The site on this target, an L10-interacting MYB domain-containing protein from Andropogoneae, posed a mixed chemical problem. A largely hydrophobic helical face, interrupted by an arginine, lay alongside a polar loop and several lysines, so a binder had to cover nonpolar surface while accommodating charges and hydrogen-bonding groups. The structures and binding effects described here, however plausible, were computed and not measured.

Target sequence: MPEIDWNIENTRILCGLMAEQVEKGNRPNTFLNSVGYAEVEKEFKDRTGIVLTKNQIKNKWDKLKEDFKAWRKLTTMQTGIGWNNGTINMDDEWWKKARADFPECGKFRKQPLQNEDELAICFQGIVTMDTFRDSLATSIALAWN

The starting design was an 89-residue minibinder with two helices joined by a loop: MSPAIRIKILILKLMIRFQKIRARRVTARLDRVDEEESRASLNEDGGGEGARRARRRFRREREDLLRELIEAARQAKAYRRALDRAEAQ

Folding the sequences together gives this model.
């Protein structure tokens, strides 16, 4: 099968469709339910002509979720972030420290997270729960040390 | 330091180590529950009673595991405070 071209337009369409399914209640936990997958598949085909499998939708969902989590860590765990034309305007030392703390954030130096509003609909609740779980693990690690 | 205080310190360190191992196991199980639910979601028929039972089972298991993780963190913190007190004697 040919590889999916996740260009800007196709990614925007997918993010919108995923957010619609979340708003309809088709994300019971951290993944779309089968109704959600079926609706995304149908509407994506209608809009783009591209037929996605459920696995392809899940793979992209997982990638977008990780991008959103990295973006939220980068932008909420730091203070004094400078912004220029929608891009983070910070020096090399700031980025060196950010990559040491959050290895996946380097991509955001050149381009901020795309489709942030739709991704927040999909993933903010998941990020909040993951942050809570991480804080528990950190408190136990600190007690050990 | 008295031998009794040294034994107490050792026990408290072991209790904290136990909570760390417990938390690691619980976190791995939470990740496994998420993977299992995701796989079931890809294969489920959506509206059937079997799918609803599975969703309730996953929710209950996740809730139980999260409670256990919270308890592990609470106990580790309590043991750390007791350890600090014992080491100050």
């Amino acid at each position: 099968m040919p590889e999916i071209d996740w260009n800007i337009e196709n990614t925007r369409i997918l993010c919108g469709l995923m957010a619609e399914q979340v708003e309809k209640g088709n994300r019971p936990n951290t993944f779309l339910n089968s109704v959600g997958y079926a609706e995304v598949e149908k509407e994506f085909k209608d809009r783009t002509g591209i037929v996605l499998t459920k696995n392809q939708i899940k793979n992209k969902w997982d990638k977008l979720k990780e991008d959103f989590k990295a973006w939220r860590k980068l932008t909420t765990m730091q203070t004094g972030i400078g912004w220029n034309n929608g891009t983070i305007n910070m020096d090399d030392e700031w980025w060196k420290k950010a990559r040491a703390d959050f290895p996946e954030c380097g991509k955001f130096r050149k381009q901020p997270l795309q489709n942030e509003d739709e991704l927040a609909i999909c993933f903010q609740g998941i990020v909040t729960m993951d942050t809570f779980r991480d804080s528990l693990a950190t408190s136990i690690a600190l007690a050990w040390n | 330091m008295s031998p009794a205080i040294r034994i107490k310190i050792l026990i408290l360190k072991l209790m904290i180590r136990f909570q760390k191992i417990r938390a690691r196991r619980v976190t791995a199980r939470l990740d496994r529950v998420d993977e299992e639910e995701s796989r079931a979601s890809l294969n489920e028929d959506g509206g059937g009673e079997g799918a609803r039972r599975a969703r309730r089972r996953f929710r209950r298991e996740r809730e139980d595991l999260l409670r256990e993780l919270i308890e592990a963190a609470r106990q580790a913190k309590a043991y750390r405070r007791a350890l600090d007190r014992a080491e100050a004697q």

Each variant was made from, and compared with, the best design then available, termed the parent. All substitutions were in the binder.

The first variant combined Leu30 to Ile in helix 1, Glu44 to Gly in the loop and Leu66 to Gln in helix 2. The original residues had touched the target's Arg133, Ser34, and Met129 and Phe132, respectively. Modelling suggested much poorer binding, and no reliable complex emerged. A polar amide may have suited the Met129 and Phe132 surface badly, but the three effects could not be separated.

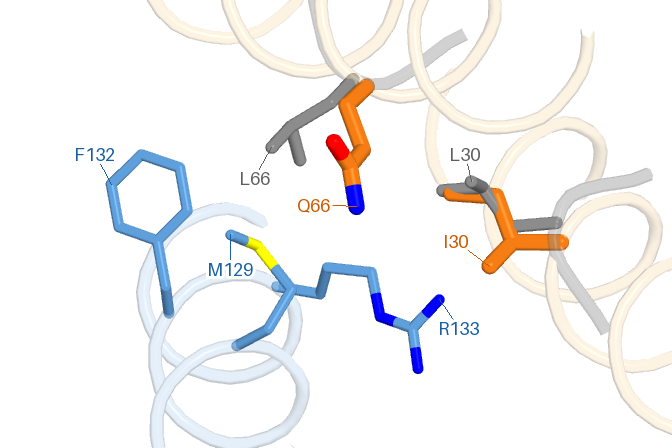
Leu66 to Gln and Leu30 to Ile near target Met129, Phe132 and Arg133, with old side chains in gray, new ones in orange and target residues in blue. These views use one predicted model apiece and draw its polar contacts as dashes; the discussion ignores those that don't recur across predictions.

Glu37 to Thr altered a helix 1 residue that hydrogen-bonded to the target's Asn29. Should the binder carry this substitution, its affinity was expected to fall sharply. The model found no convincing placement on the target. Threonine, being short and branched at its β-carbon, probably could not reach Asn29 as glutamate had.

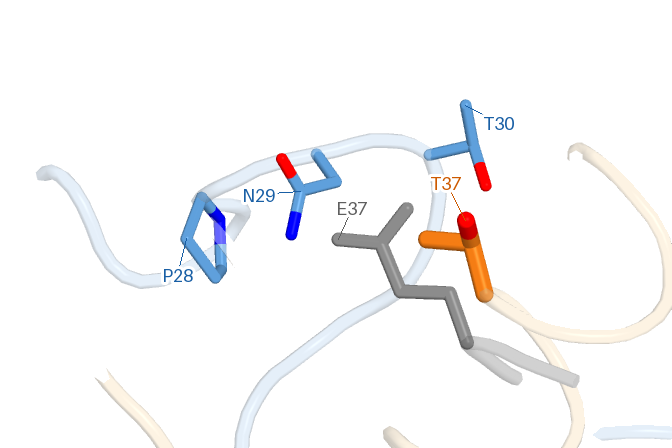
Glu37 to Thr beside target Pro28, Asn29 and Thr30.

Leu30 to Tyr, Leu66 to Ala and Ala76 to Met were introduced together. The leucines had rested on the target's Arg133 and on its Met129 and Phe132, respectively, and Ala76, in helix 2, on its Ile140. Predicted binding trailed far behind that of the parent, again without a dependable complex. Lost packing at position 66 and crowding at 30 or 76 were all possible causes.

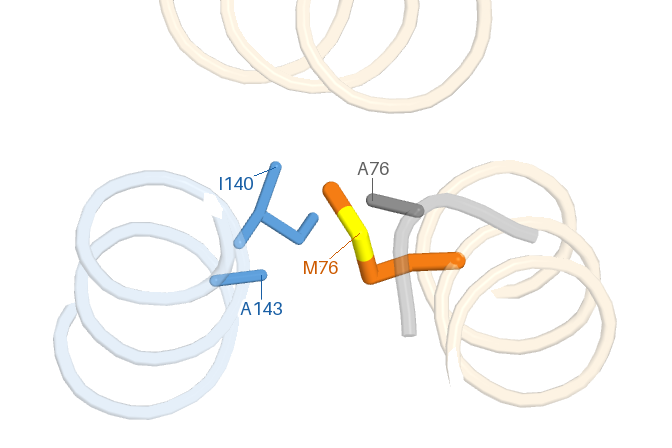
Ala76 to Met near target Ile140 and Ala143.

Asp34 to Glu lengthened a helix 1 side chain that formed a salt bridge with the target's Arg133. The calculation suggested better binding, and this variant became the parent. Glu34 only grazed the target's Asn29 and Phe31, the salt bridge was gone, and the binder's Leu66 lost contact with target Phe132. These contacts did not explain the gain, although they showed that this salt bridge was dispensable in the model.

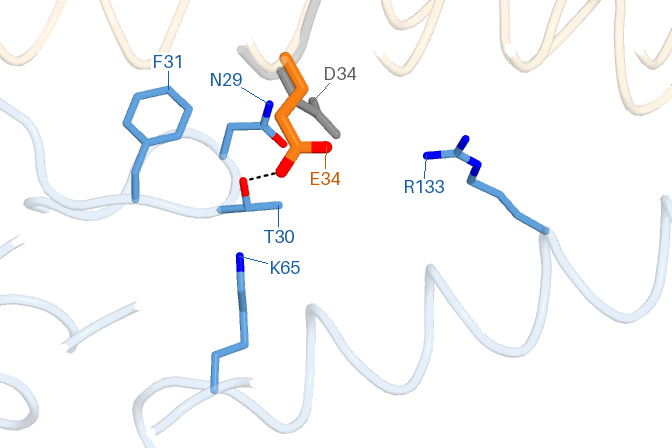
Asp34 to Glu with target Asn29, Thr30, Phe31, Lys65 and Arg133.

Lys20 to Leu in helix 1 was paired with Arg62 to Gly in helix 2, replacing residues that lay against the target's Ile140 and Asn29, respectively. With both in place, affinity was expected to hold steady, and the parent was retained. Leu20 reached target Trp144 as well as Ile140, whereas Gly62 made no lasting contact. The binder's Glu35 and Asp45 paired with target Lys58 and Lys54, though Glu35 also approached the like-charged target Asp62. Gains and losses may have cancelled.

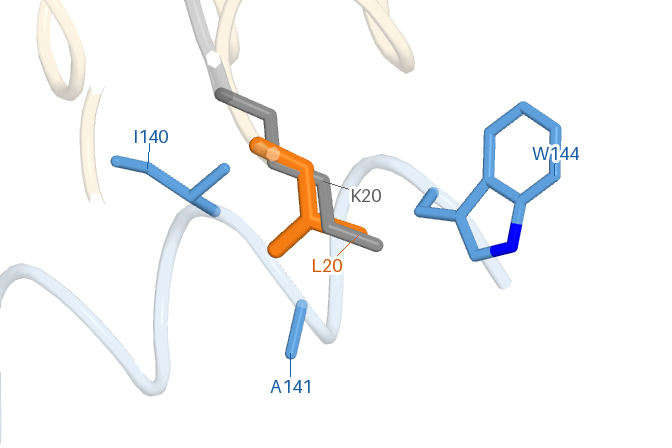
Lys20 to Leu near target Ile140, Ala141 and Trp144.

The next variant carried Lys13 to Gly and Glu44 to Phe. Lys13, in helix 1, had only brushed the target's Trp144, while Glu44 had packed against and hydrogen-bonded to its Ser34. Computed binding fell far short of the parent's, with no credible bound arrangement. Glycine could have weakened the helix, and phenylalanine offered no side-chain hydrogen bond to the serine, but neither was tested alone.

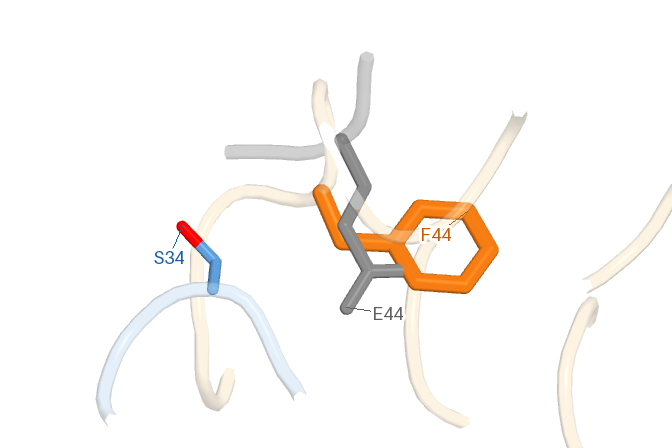
Glu44 to Phe beside target Ser34.

Arg62 to Glu reversed the charge of a residue lying against the target's Asn29. Modelling suggested poorer binding. Glu62, like Gly62 earlier, made no persistent target contact, so the long arginine probably supplied useful packing. By inference, Leu20 might have offset a similar loss in the glycine variant.

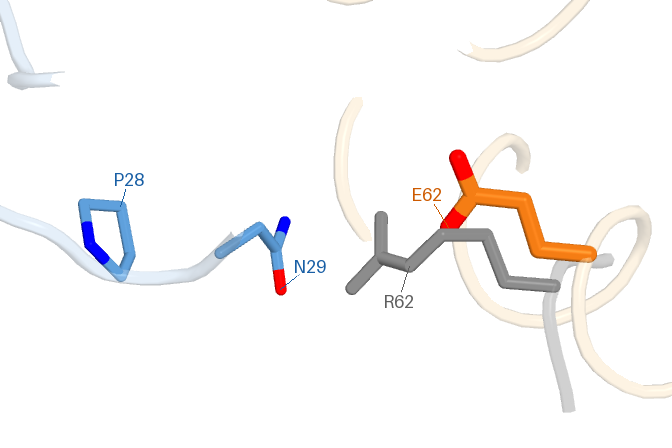
Arg62 to Glu near target Pro28 and Asn29.

Lys20 to Leu was then combined with Arg55 to Ala. Lys20 lay on the target's Ile140, and Arg55, in helix 2, had no stable target contact in this parent. Should the binder carry both, its affinity was predicted to rise, and both were carried forward. Leu20 again bridged target Ile140 and Trp144, while Ala55 made no consistent contact. A nonpolar side chain on this nonpolar patch was the likelier explanation, although a contribution from Ala55 could not be excluded.

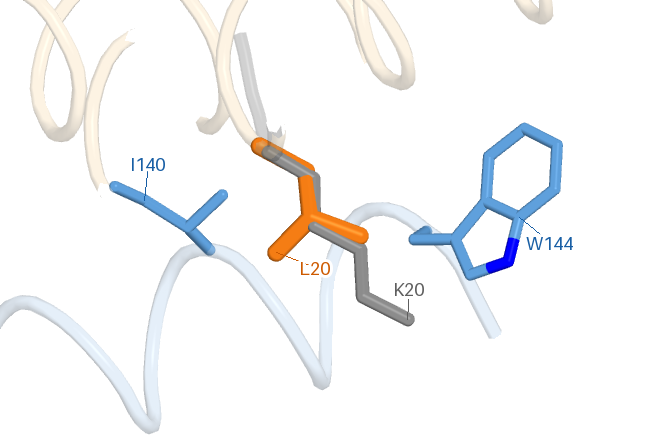
Lys20 to Leu with target Ile140 and Trp144.

Gln19 to Tyr, Gly46 to Val and Leu69 to Ala formed another variant. Gln19 in helix 1 and Gly46 in the loop had scarcely touched the target's Ile140 and Ser34, respectively, whereas Leu69 in helix 2 packed against its Arg133 and Leu136. Predicted binding lagged far behind the parent's, and the binder found no trustworthy position. Shortening Leu69 plausibly left a cavity, though valine might also have strained the loop.

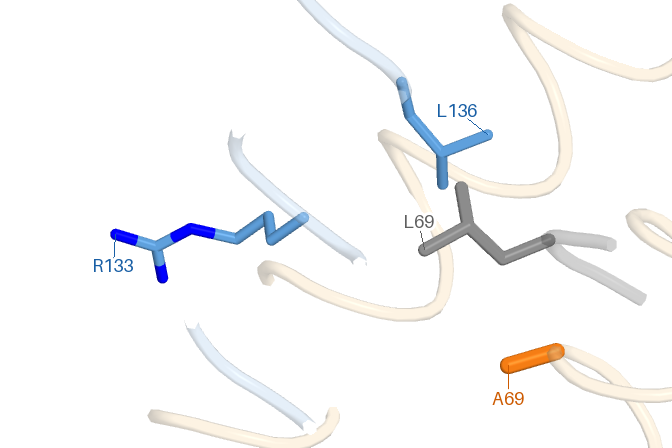
Leu69 to Ala near target Arg133 and Leu136.

Glu37 to Gln, Glu44 to Gln and Leu66 to Val were made together. Glu37 had hydrogen-bonded to the target's Asn29, Glu44 had bonded to its Lys54 through the backbone, and Leu66 had covered its Met129. The calculation pointed to poorer binding. Gln37 lay on target Phe31 instead, Gln44 made a backbone hydrogen bond to target Ser34, and Val66 only skimmed target Phe132. Loss of the Asn29 bond and thinner hydrophobic packing may both have contributed, and a new salt bridge from binder Glu35 to target Lys58 did not compensate.

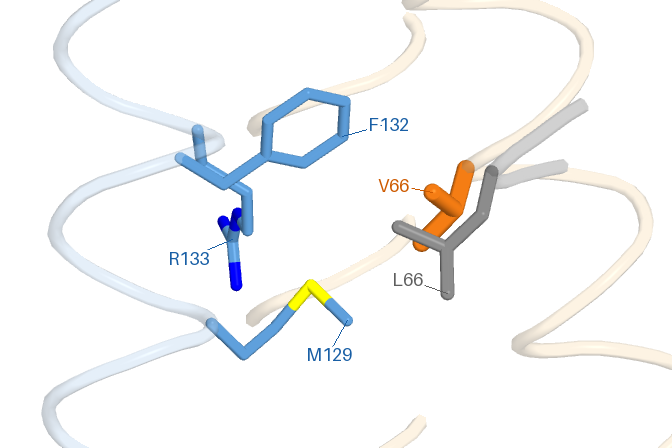
Leu66 to Val near target Met129, Phe132 and Arg133.

Another variant comprised Asp31 to Glu, Glu44 to Leu and Arg80 to Lys. Asp31, in helix 1, formed a salt bridge with the target's Arg133, Glu44 kept its backbone bond to target Lys54, and Arg80, in helix 2, hydrogen-bonded to the backbone of target Ala143. With these substitutions, affinity was expected to drop steeply. All three polar interactions disappeared, although Lys80 still lay on Ala143, and the binder's Leu30 left target Arg133. Preserving charge at 31 and 80 did not preserve their bonds, which probably depended on side-chain length and shape.

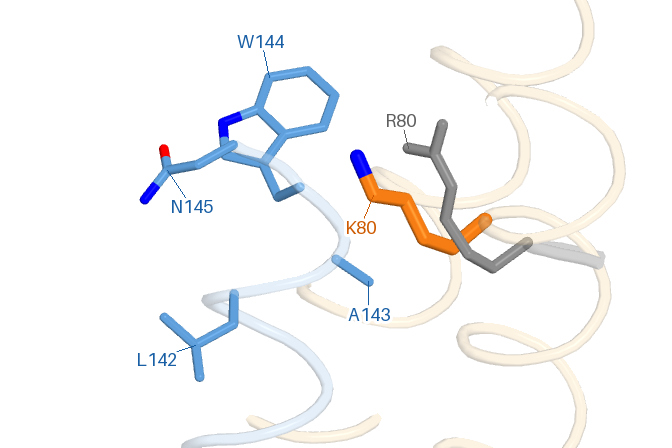
Arg80 to Lys with target Leu142, Ala143, Trp144 and Asn145.

Leu20 to Asn and Ser38 to Asn both lay in helix 1, where Leu20 covered the target's Ile140 and Trp144 and Ser38 touched its Phe31. Modelled binding was far weaker than the parent's. Asn20 kept Ile140 but lost Trp144, while Asn38 kept Phe31 and added a hydrogen bond to target Thr30. The result was consistent with a preference for a hydrophobic residue at 20, though crowding by Asn38 remained possible.

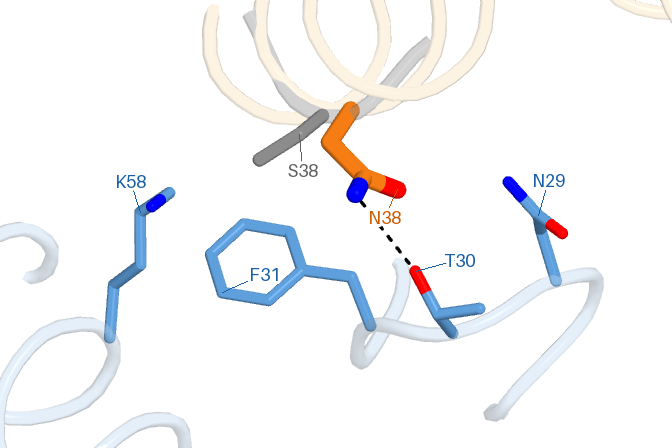
Ser38 to Asn near target Asn29, Thr30, Phe31 and Lys58.

Leu42 to Phe enlarged a helix 1 residue seated among the target's Tyr37, Lys54 and Lys58. Modelling suggested much poorer binding. Phe42 touched the same three residues, but hydrogen bonds from binder Ser41 to the backbone of target Leu32, and from binder Glu44 to target Lys54, were lost. The rigid ring probably fitted this recess less well than leucine.

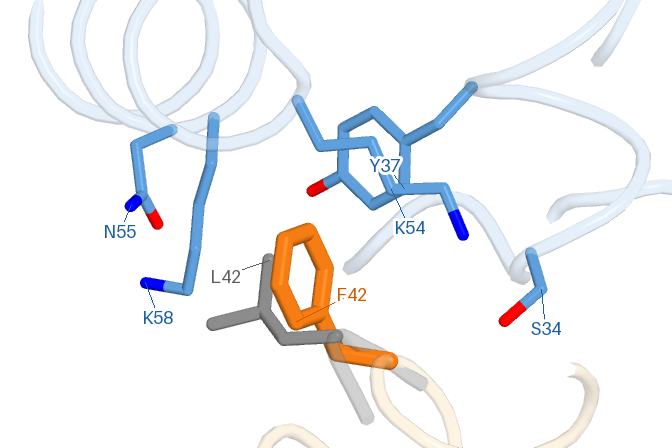
Leu42 to Phe among target Ser34, Tyr37, Lys54, Asn55 and Lys58.

Lys13 to Tyr placed a ring where the lysine had grazed the target's Trp144. Should the binder carry it, affinity was predicted to stay about level, and it was not adopted. Tyr13 remained just as peripheral. The binder's Glu34 gained a salt bridge to target Lys65 and its Glu37 a bond to target Thr30. The two hydrogen bonds lost with Phe42 were lost here too, so their absence alone was unlikely to explain that earlier decline.

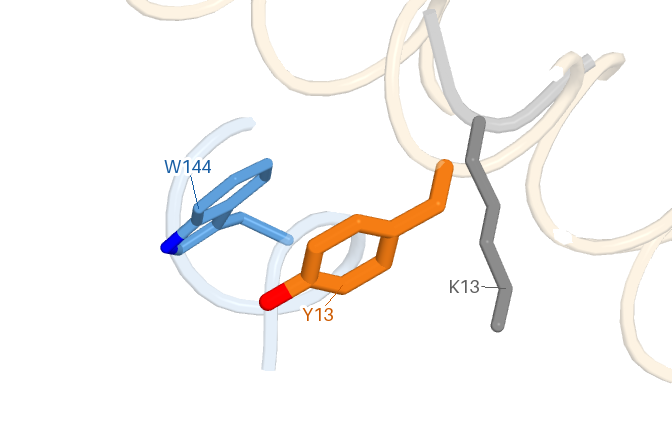
Lys13 to Tyr beside target Trp144.

Met15 to Leu, Leu30 to Met and Glu44 to Asp were examined together. Met15, in helix 1, had no regular target contact, Leu30 lay on the target's Arg133, and Glu44 made its backbone bond to target Lys54. Predicted binding surpassed that of the parent, and all three were kept. Leu15 stayed out of the interface and Met30 still covered Arg133, while Asp44 retained the Lys54 bond and also packed against and hydrogen-bonded to target Ser34. The binder's Thr27 gained a backbone bond to Arg133 and its Glu34 paired with target Lys65, although its Ser41 lost the bond to target Leu32. The shorter acid may have fitted Ser34 better, but no substitution could be credited individually.

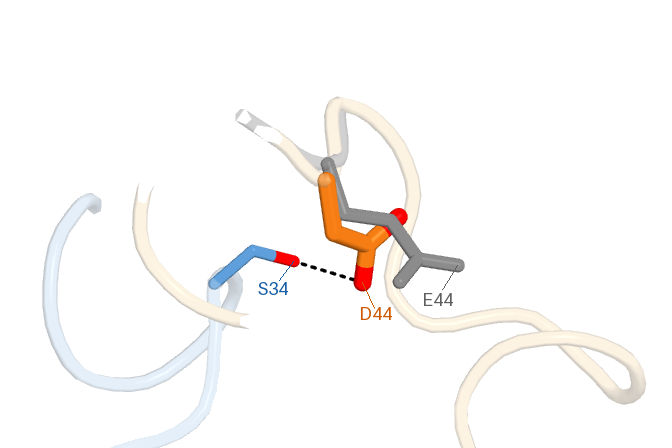
Glu44 to Asp beside target Ser34.

Glu37 to Met removed the carboxylate that bonded to the target's Asn29 while keeping a similar length. The calculation suggested poorer binding. Met37 settled on target Phe31, as Gln37 had, and the salt bridge from binder Glu34 to target Lys65 was among several polar contacts lost. Since threonine, glutamine and methionine all appeared in variants predicted to bind less well, this position probably needed both reach and a carboxylate.

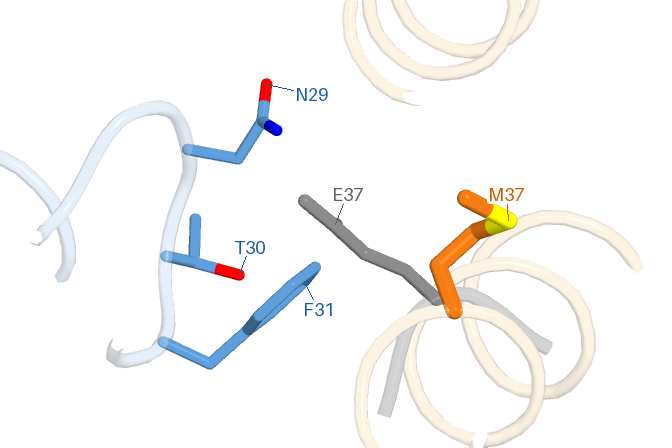
Glu37 to Met with target Asn29, Thr30 and Phe31.

Ile16 to Met, Glu34 to Phe and Arg59 to Gln were combined. Ile16, in helix 1, packed on the target's Ala143 and Trp144, Glu34 engaged its Phe31 and Lys65, and Arg59, in helix 2, brushed its Pro28 and Asn29. With all three, affinity was expected to fall. Met16 kept both contacts and Gln59 remained marginal, but Phe34 retained only Phe31. Loss of the Lys65 salt bridge was a plausible cause, as was the shift of binder Glu37 from target Asn29 to Thr30.

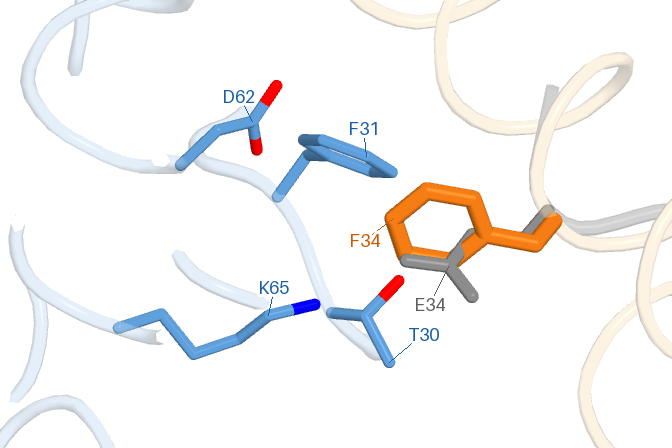
Glu34 to Phe near target Thr30, Phe31, Asp62 and Lys65.

Arg17 to Gly removed a helix 1 side chain that lay against the target's Trp144. Computed binding resembled that of the parent, which was retained. Gly17 made only glancing contact with the tryptophan, suggesting that the arginine added little, perhaps because the binder's Ile16 and Leu20 already covered that ring.

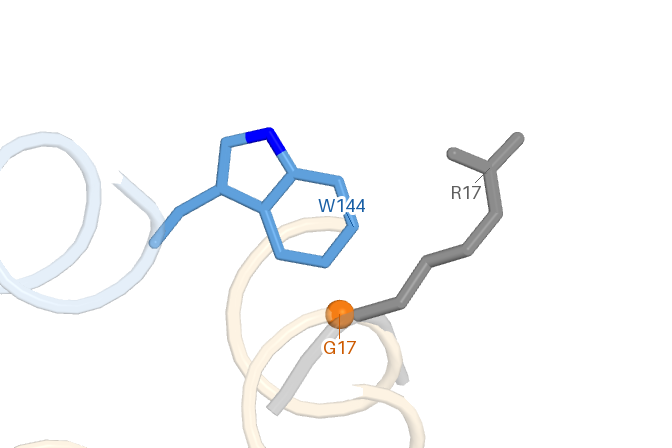
Arg17 to Gly beside target Trp144.

The best design overall carried Met15 to Leu, Lys20 to Leu, Leu30 to Met, Asp34 to Glu, Glu44 to Asp and Arg55 to Ala. It was predicted to bind far better than the starting design, with a confidently modelled interface in which binder Ala55 now touched target Pro28 and made a backbone hydrogen bond to target Asn29.

Final sequence: MSPAIRIKILILKLLIRFQLIRARRVTARMDRVEEEESRASLNDDGGGEGARRAARRFRREREDLLRELIEAARQAKAYRRALDRAEAQ

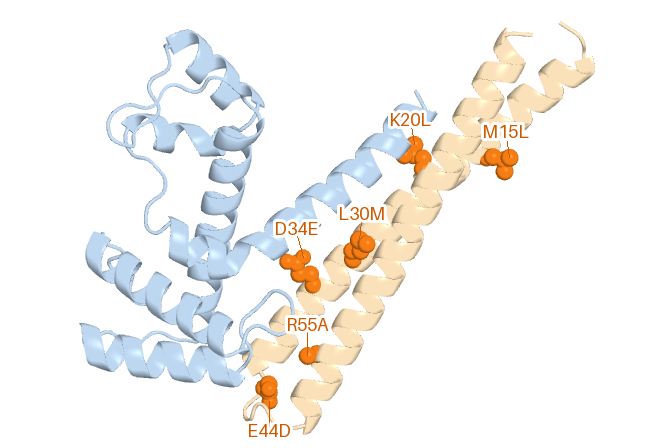
The whole final complex, with the target in pale blue, the binder in pale orange and side chains that differ from the start as orange spheres.

Taken together, the predictions favored nonpolar side chains along the target's helical face from Met129 to Trp144. In the binder these were Ile16 and Leu20 around target Trp144, Leu66, Leu69 and Ile70 over target Met129 to Leu136, and Ala73 and Ala76 against target Ile140. Target Arg133 was met by the binder's Met30 and Asp31, and the backbone of target Ala143 by its Arg80. On the polar side, the predictions favored binder Glu37 for target Asn29, Glu34 near target Phe31 and Lys65, Asp44 for target Ser34, and Leu42 in the recess beside target Tyr37.

The clearest evidence, from single substitutions, supported glutamate over aspartate at binder position 34 and argued against threonine or methionine at 37, phenylalanine at 42 and glutamate at 62. Combined substitutions argued more tentatively against smaller or polar residues at 20, 66 and 69, against glycine or large hydrophobic residues at 44, and against even charge-preserving exchanges at 31 and 80. Positions 13 and 17, at the rim of the interface, each tolerated a substitution with little predicted effect.